Nanobody design against a DUF1844 domain-containing protein from Nitrospirota

A phenylalanine on a loop near the target's N-terminus was the landmark of this site. The rest comprised a helical face of serines and hydrophobic side chains, and a second loop carrying a leucine beside an aspartate.

Target sequence: MAESDAAHQAPAFPVTFSSFVISLGSSSLMLMGEKLDPQQQAVPVNLPQAKEIIDLLSVLEEKTKGNLTSEEQTVLRDMLYALRMKYVSLSSGK

Starting nanobody: QVQLQESGGGLVAAGGSLRLSCAASGNLDRIVFIGWYRQAPGKERELVASINPRGQINYADSVKGRFTISRDNAKNTVYLAMASLKPEDTAVYYCAAEEIVLSSGRGDFPLGKRYWGQGTQVTVSS

Structure prediction before any mutation:
């Protein structure tokens, strides 16, 4: 009932492992300056917070090893790759 | 492979209210954005209300205080509650969702893929 009346809450799509990873990783991308809709207001860049999310997802990768479906593994792997590449590009150019 | 189905449009008198619904189906795991757009005759399509990946809700200035975006997680449905409607709100309203594309390997990613519903007409008479 509270979820169906969530006019004052940030809505989310159904929670699955993959949608959780996508939601969390996309938040990190926005903190690194990415926009998914050119009309959407930009979020201020915050590299330290973006890095915290990358670290959290890295912990999830380790803790879920051997327990993910093929699709879940692909989503997590691809998201971490995208985040790490963007972070390195913005922080030091390694 | 995402489908969006809008409903709830119609004819309403100025000052009235409508509630639009957007039912989403298909593989929704990679959807990072959902929003409502509108296009009035002879005008460009414009963002009305959206929810970003951080869960922040944004409204166009012209609708702030009158429109409310919300969601029912159990039904994979996003709503636009429209109150105090004006003739200027007359438009086709579209639901849109953005899918993140992660596998390109290009340095300017992520690339988004946009899905649109068919649109629902809202007509506000004076």
């Amino acid at each position: 009932m509270a979820e169906s009346d969530a006019a004052h809450q940030a809505p989310a799509f159904p929670v699955t492992f993959s949608s959780f990873v996508i939601s969390l990783g996309s938040s990190s991308l926005m903190l690194m300056g990415e926009k998914l809709d050119p009309q959407q207001q930009a979020v201020p860049v915050n590299l330290p917070q973006a890095k915290e999310i990358i670290d959290l997802l890295s912990v999830l990768e380790e803790k879920t090893k051997g327990n993910l479906t093929s699709e879940e593994q692909t989503v997590l792997r691809d998201m971490l790759y995208a985040l790490r590449m963007k972070y390195v590009s913005l922080s030091s150019g390694k | 492979q995402v489908q969006l189905q809008e409903s709830g449009g119609g004819l309403v008198a100025a000052g009235g209210s409508l509630r639009l619904s957007c039912a989403a189906s298909g593989n929704l795991d990679r959807i990072v954005f959902i929003g409502w757009y509108r296009q009035a005759p002879g005008k460009e399509r414009e963002l009305v209300a959206s929810i970003n990946p951080r869960g922040q809700i944004n409204y166009a200035d012209s609708v702030k205080g009158r429109f409310t975006i919300s969601r029912d997680n159990a039904k994979n449905t996003v709503y636009l509650a429209m109150a105090s409607l004006k003739p200027e709100d007359t438009a086709v309203y579209y639901c849109a969702a953005e899918e993140i594309v992660l596998s390109s390997g290009r340095g300017d990613f992520p690339l988004g893929k946009r899905y649109w519903g068919q649109g629902t007409q809202v007509t506000v008479s004076s």

All structures and outcomes were computed, and none was measured. Numbering is sequential along each chain, and residues belong to the nanobody unless assigned to the target. Each mutant was made from the best design so far, called the parent.

1. I51V/L102Y changed a CDR2 residue resting on target P11 and a CDR3 leucine lying against target D78 and M79. The mutant was predicted to bind worse and was dropped. It could not be placed reliably on the target, so no contacts explained the loss.

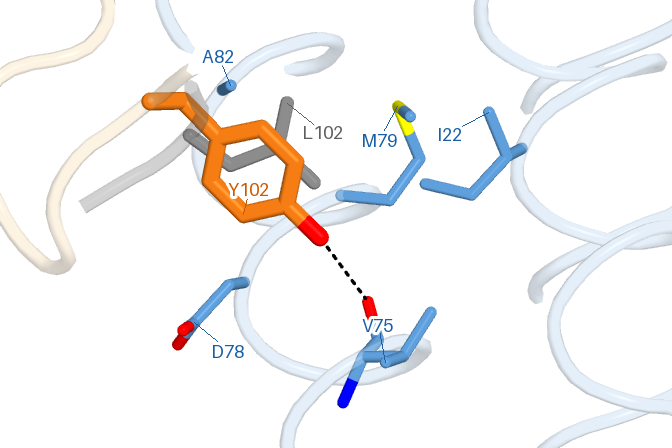
L102Y is shown with target I22, D78 and M79, the old side chain in gray, the new in orange and target residues in blue. Each close-up shows one of several predicted models, with close polar atoms joined by dashes; the text follows the consensus of the predictions, so the two can differ.

2. R54L/I100L replaced an arginine hydrogen-bonded to target S27 and an isoleucine touching target I22. Predicted affinity rose, and this became the parent. L54 lay against target S27, M30 and V43, while L100 spanned target I22 and L29. Broader hydrophobic contact probably outweighed the lost hydrogen bond, though neither mutation was tested alone.

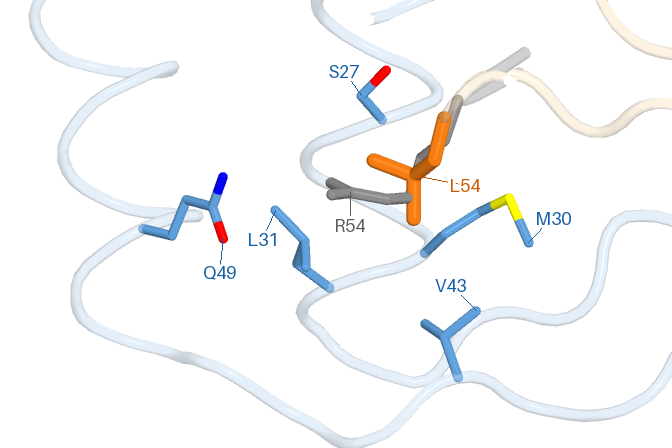
R54L is shown with target S27, M30 and V43.

3. L28R/R30L/N58W/L102P altered L28 on target F13 and P14, R30 in a salt bridge with target E71, the peripheral N58, and L102 on target D78 and M79. The modelled interface deteriorated, leaving the parent in place. The binder shifted, R28 lost target F13, and P102 lost target M79. New contacts from L30 to target V75 and W58 to target Q40 apparently did not compensate.

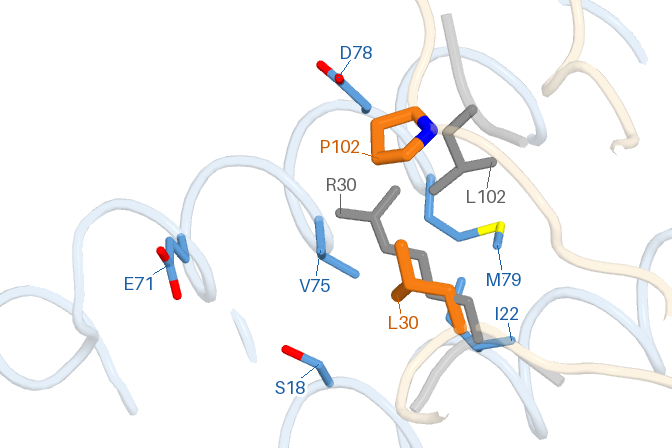
L102P and R30L appear with target E71, V75, D78 and M79.

4. L28I/F33V/L102P/F109Y changed the same two leucines, along with F33 on target D37 and Q40, and F109 on target L29 and A82. The combination was computed to be unfavorable and was discarded. I28 kept its partners and V33 reached target L36, but Y109 traded target A82 for M79, which P102 only grazed. Weaker packing along that helix was a plausible cause.

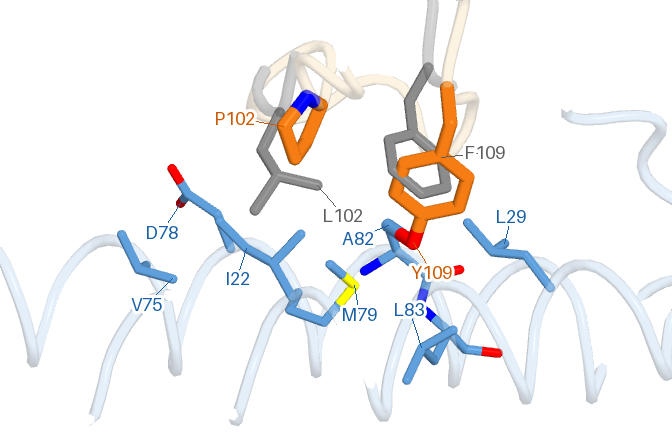
F109Y and L102P appear with target L29, M79 and A82.

5. N58G/L100G/S104T altered two residues at the fringe of the interface and the leucine bridging target I22 and L29. Predicted affinity fell sharply, and the parent stayed. No dependable binding arrangement emerged. Removing the L100 side chain may have left a cavity and loosened CDR3, but its effect was not isolated.

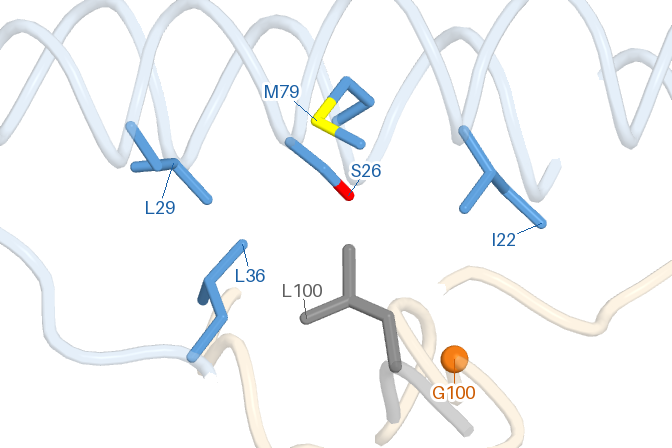
L100G is shown with target I22, S26 and L29.

6. D29I/E98T/G112L replaced an aspartate hydrogen-bonded to target T16, a glutamate against target L36 and a glycine without a stable partner. The modelled interface improved, and all three were carried forward. I29 covered target P14, S18 and S19. T98 hydrogen-bonded to the backbone of target L36 while L112 packed against that residue, which suggested a firmer hold on the loop with less charge to bury.

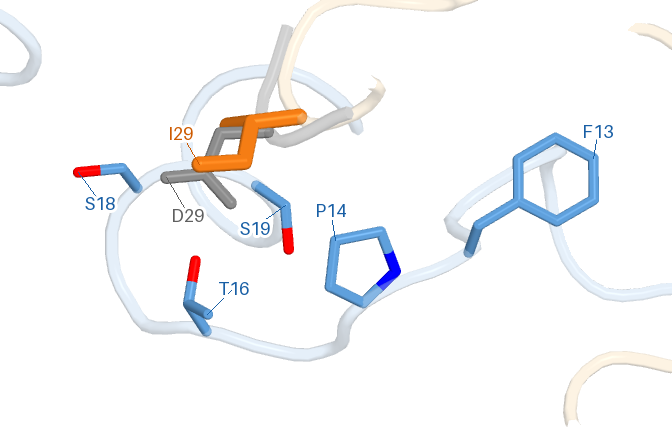
D29I is shown with target P14, T16, S18 and S19.

7. L28F/V32F/L100Y put aromatic rings where L28 met target F13, V32 met target S26 and L36, and L100 met target L29. This was predicted to be severely damaging and was not kept. All three rings found partners, but the binder moved and F33 lost target D37 and Q40. The rings were probably too bulky for the existing fit.

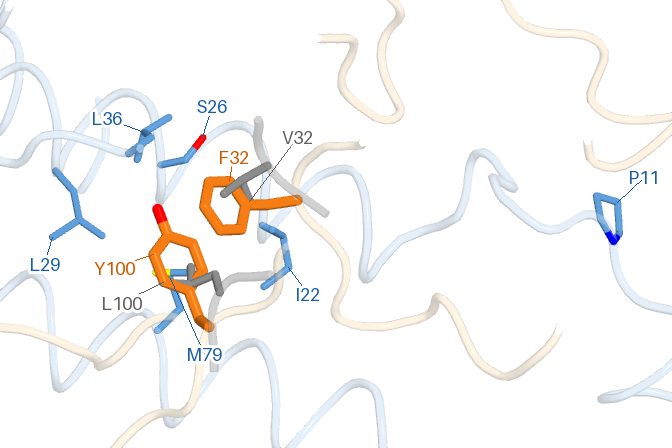
L100Y and V32F appear with target I22, S26, L29 and L36.

8. F33N/P53V/L102N changed F33 on target L36, D37 and Q40, P53 on target S26, S27, M30 and L36, and L102 on target I22, V75, D78 and M79. The mutant was predicted to bind worse than the parent, which remained. In an altered pose, V53 moved to target F13 and S23, and N102 retained only target D78. A polar amide seemed a poor substitute for leucine on that largely hydrophobic patch.

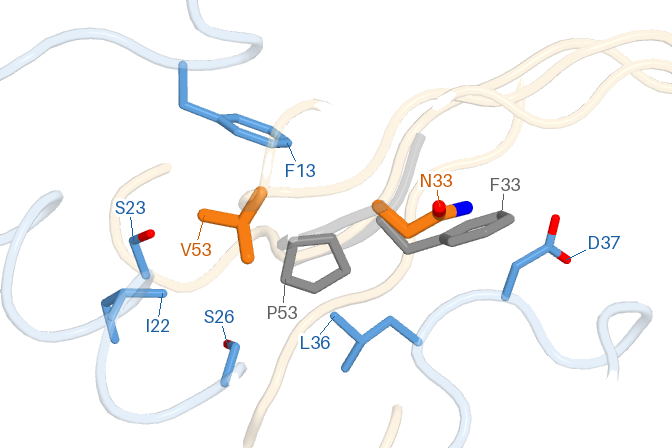
P53V and F33N appear with target F13, S23, L36 and D37, the old binder laid onto the new pose.

9. V32E/G55S/N58G/L112V altered V32 on target S26 and L36, two marginal CDR2 residues, and L112 on target L36. Predicted affinity fell, so none was retained. E32 formed a hydrogen bond to target S26, but the binder shifted and I29 left target S18 and S19. Burying a carboxylate between target I22 and L36 may have cost more than the bond returned.

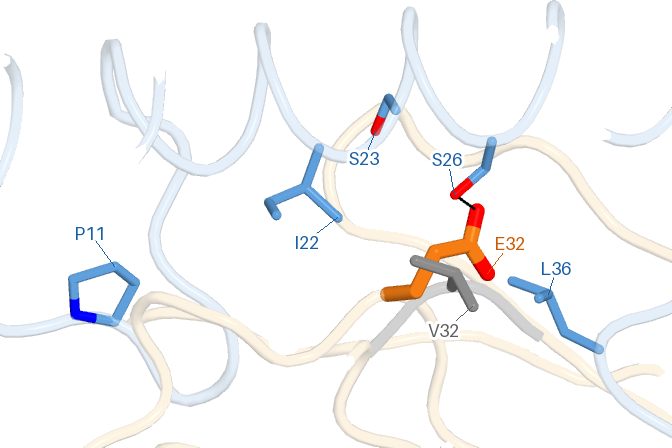
V32E is shown with target I22, S26 and L36.

10. I31S/L54D/G105R/P110K replaced L54 on target S27 and V43, P110 on target L29 and E34, and two residues with little or no contact. The modelled interface deteriorated greatly, and the mutant was dropped. With the binder displaced, D54 merely brushed target S23, K110 had no lasting partner, and L100 lost target L29. Putting charges at two packing positions was the likely problem.

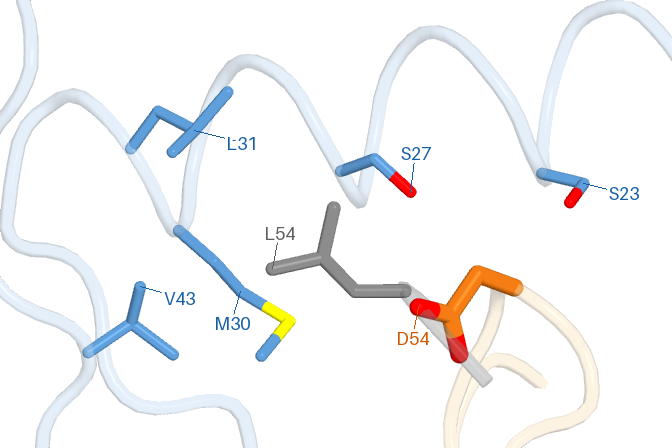
L54D is shown with target S23, S27, M30 and V43.

11. L28F/R114Y exchanged the leucine on target F13 and the arginine salt-bridged to target D37. The pair was computed to be unfavorable, and the parent stood. The pose changed, with F28 disengaged and Y114 touching target P38 and hydrogen-bonding to the backbone of target K35. The lost charge pair, the lost CDR1 packing or both could have been responsible.

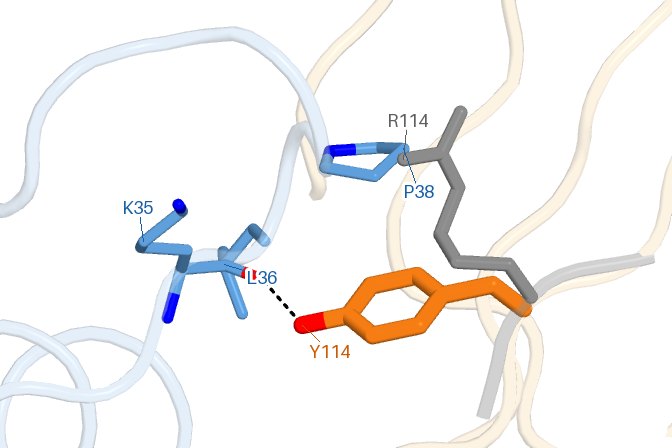
R114Y appears with target K35, L36 and P38, the old binder laid onto the new pose.

12. I51Q/S104Y/F109L/R114K changed two residues lacking stable contacts, plus F109 on target L29 and A82, and R114 paired with target D37. The set was predicted to be tolerated, with essentially no change, and the parent was kept. K114 preserved the salt bridge, while L109 nearly left the surface. Contacts from Q51 to target A10 and from Y104 to target R77, D78 and Y81 may have offset that loss.

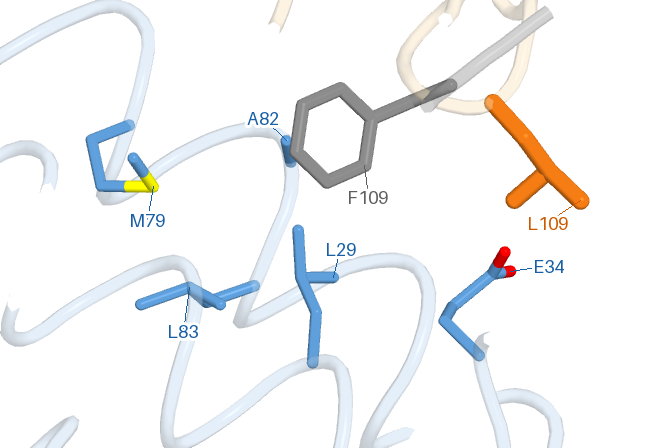
F109L is shown with target L29, E34 and A82.

13. R30G/N58S/D108P altered an arginine lying on target I22, an asparagine grazing target Q41 and an aspartate with no regular partner. This mutant was predicted to bind better and became the parent. The new residues made little contact themselves, but F109 gained target L83 and K86. P108 may have steadied the loop beside that ring, although direct contacts did not explain the gain.

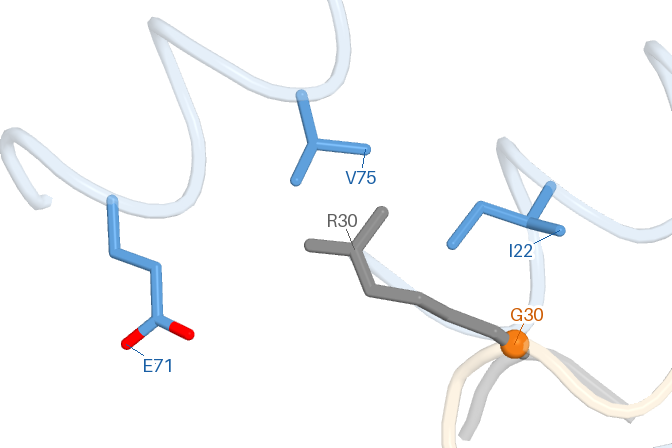
R30G is shown with target I22, E71 and V75.

14. P53H/G55F/L100Y enlarged P53 on target S26, M30 and L36, the unengaged G55, and L100 on target I22 and L29. Predicted affinity fell steeply, and the mutations were discarded. H53 hydrogen-bonded to target S23 and S26, but the binder moved, N52 lost target M30, and Y100 lacked the contact with target I22. As in mutant 7, crowding against the helix seemed likely.

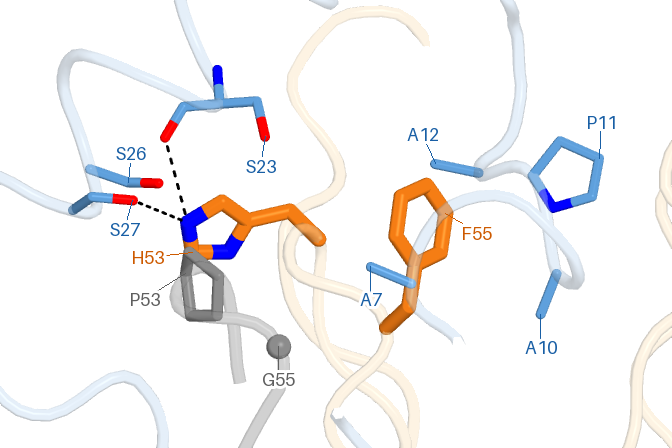
P53H and G55F appear with target A12, S23, S26 and S27.

15. P53S/S104N/L112E replaced the same proline, a serine skimming target D78 and the leucine on target L36. The result was computed to be highly unfavorable, leaving the parent unchanged. In a shifted pose, S53 hydrogen-bonded to target S23 and N104 to target R77. E112, however, gave up the packing and sat near target E34, so repulsion between the two acids probably contributed.

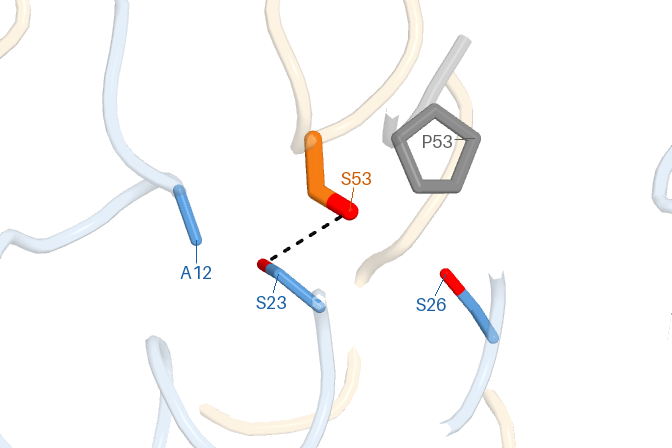
P53S appears with target A12, S23 and S26, the old binder laid onto the new pose.

16. N52L/P53S/I57T/R114K changed N52 on target M30, P53 on target S26, M30 and L36, the unengaged I57, and R114 paired with target D37. The set was predicted to be advantageous and formed the new parent. L52 offered target M30 a nonpolar partner, S53 touched target F13 and hydrogen-bonded to target S23, and K114 kept the salt bridge. Since serine was acceptable here, the loss in mutant 15 more likely involved its companions, particularly L112E.

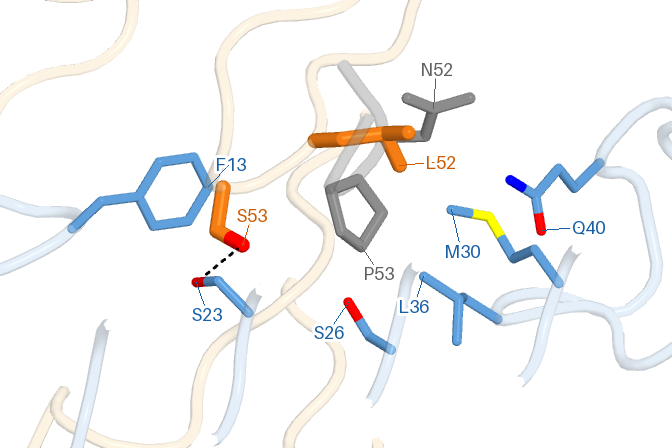
P53S and N52L appear with target F13, S23 and M30, the old binder laid onto the new pose.

17. L28F/F109L replaced the leucine on target A12 and P14 and the phenylalanine against target L29, A82, L83 and K86. The modelled interface deteriorated, and the parent was retained. F28 held only target A12, and L109 made no persistent contact. Leucine apparently lacked the ring's reach, this time without the added contacts of mutant 12, though L28F may have shared the cost.

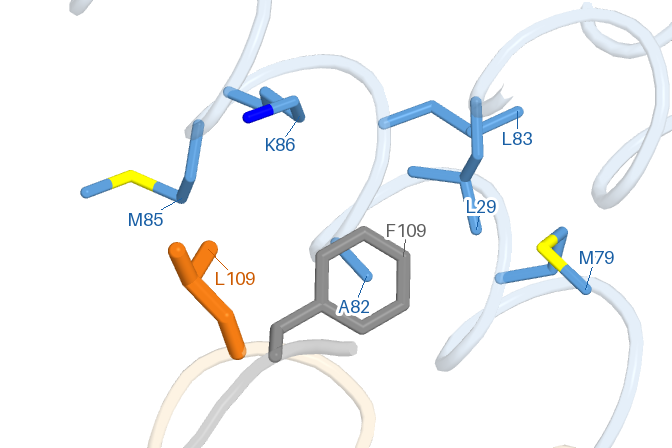
F109L is shown with target L29, A82, L83 and K86.

Mutant 16 was the best design overall, combining the mutations of mutants 2, 6, 13 and 16. It was predicted to bind far better than the starting nanobody, and its interface was modelled with confidence.

Final nanobody: QVQLQESGGGLVAAGGSLRLSCAASGNLIGIVFIGWYRQAPGKERELVASILSLGQTSYADSVKGRFTISRDNAKNTVYLAMASLKPEDTAVYYCAATELVLSSGRGPFPLLKKYWGQGTQVTVSS

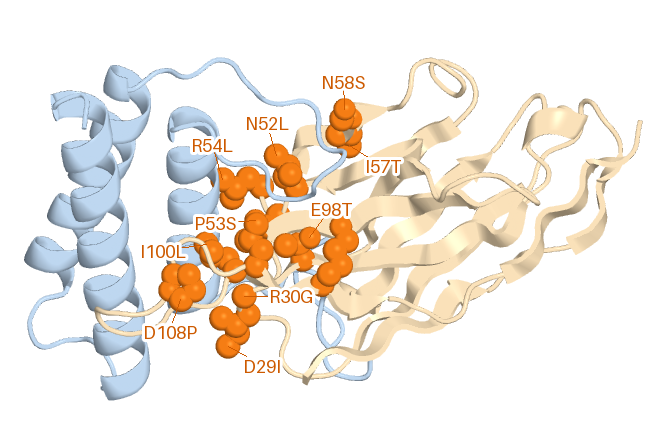
The final complex is shown with the target pale blue, the binder pale orange and side chains that differ from the start as orange spheres.

The predictions favored medium-sized hydrophobic side chains across the target's helices: V32 and L100 around target I22 and S26, I29 on target S18 and S19, L52 on target M30, L54 near target S23, and L102 on target V75 and M79. An aromatic ring suited position 109, where phenylalanine reached target L29, A82, L83 and K86. Target F13 was surrounded by I31, I34, R71 and the small, hydrogen-bonding S53, with L28 on the flanking target residues. On the other loop, the preferred designs held target L36 with F33, L112 and a hydrogen bond from T98 to its backbone, and met target D37 with Y37 and either arginine or lysine at 114.

The predictions disfavored mutants with bulky rings at 28, 32, 53 or 100, glycine at 100, acids at 32, 54 or 112, lysine at 110, or proline, asparagine or tyrosine at 102. Because every mutant combined several mutations, these preferences were inferences, best supported where they recurred, as with leucine at 28, 100 and 102.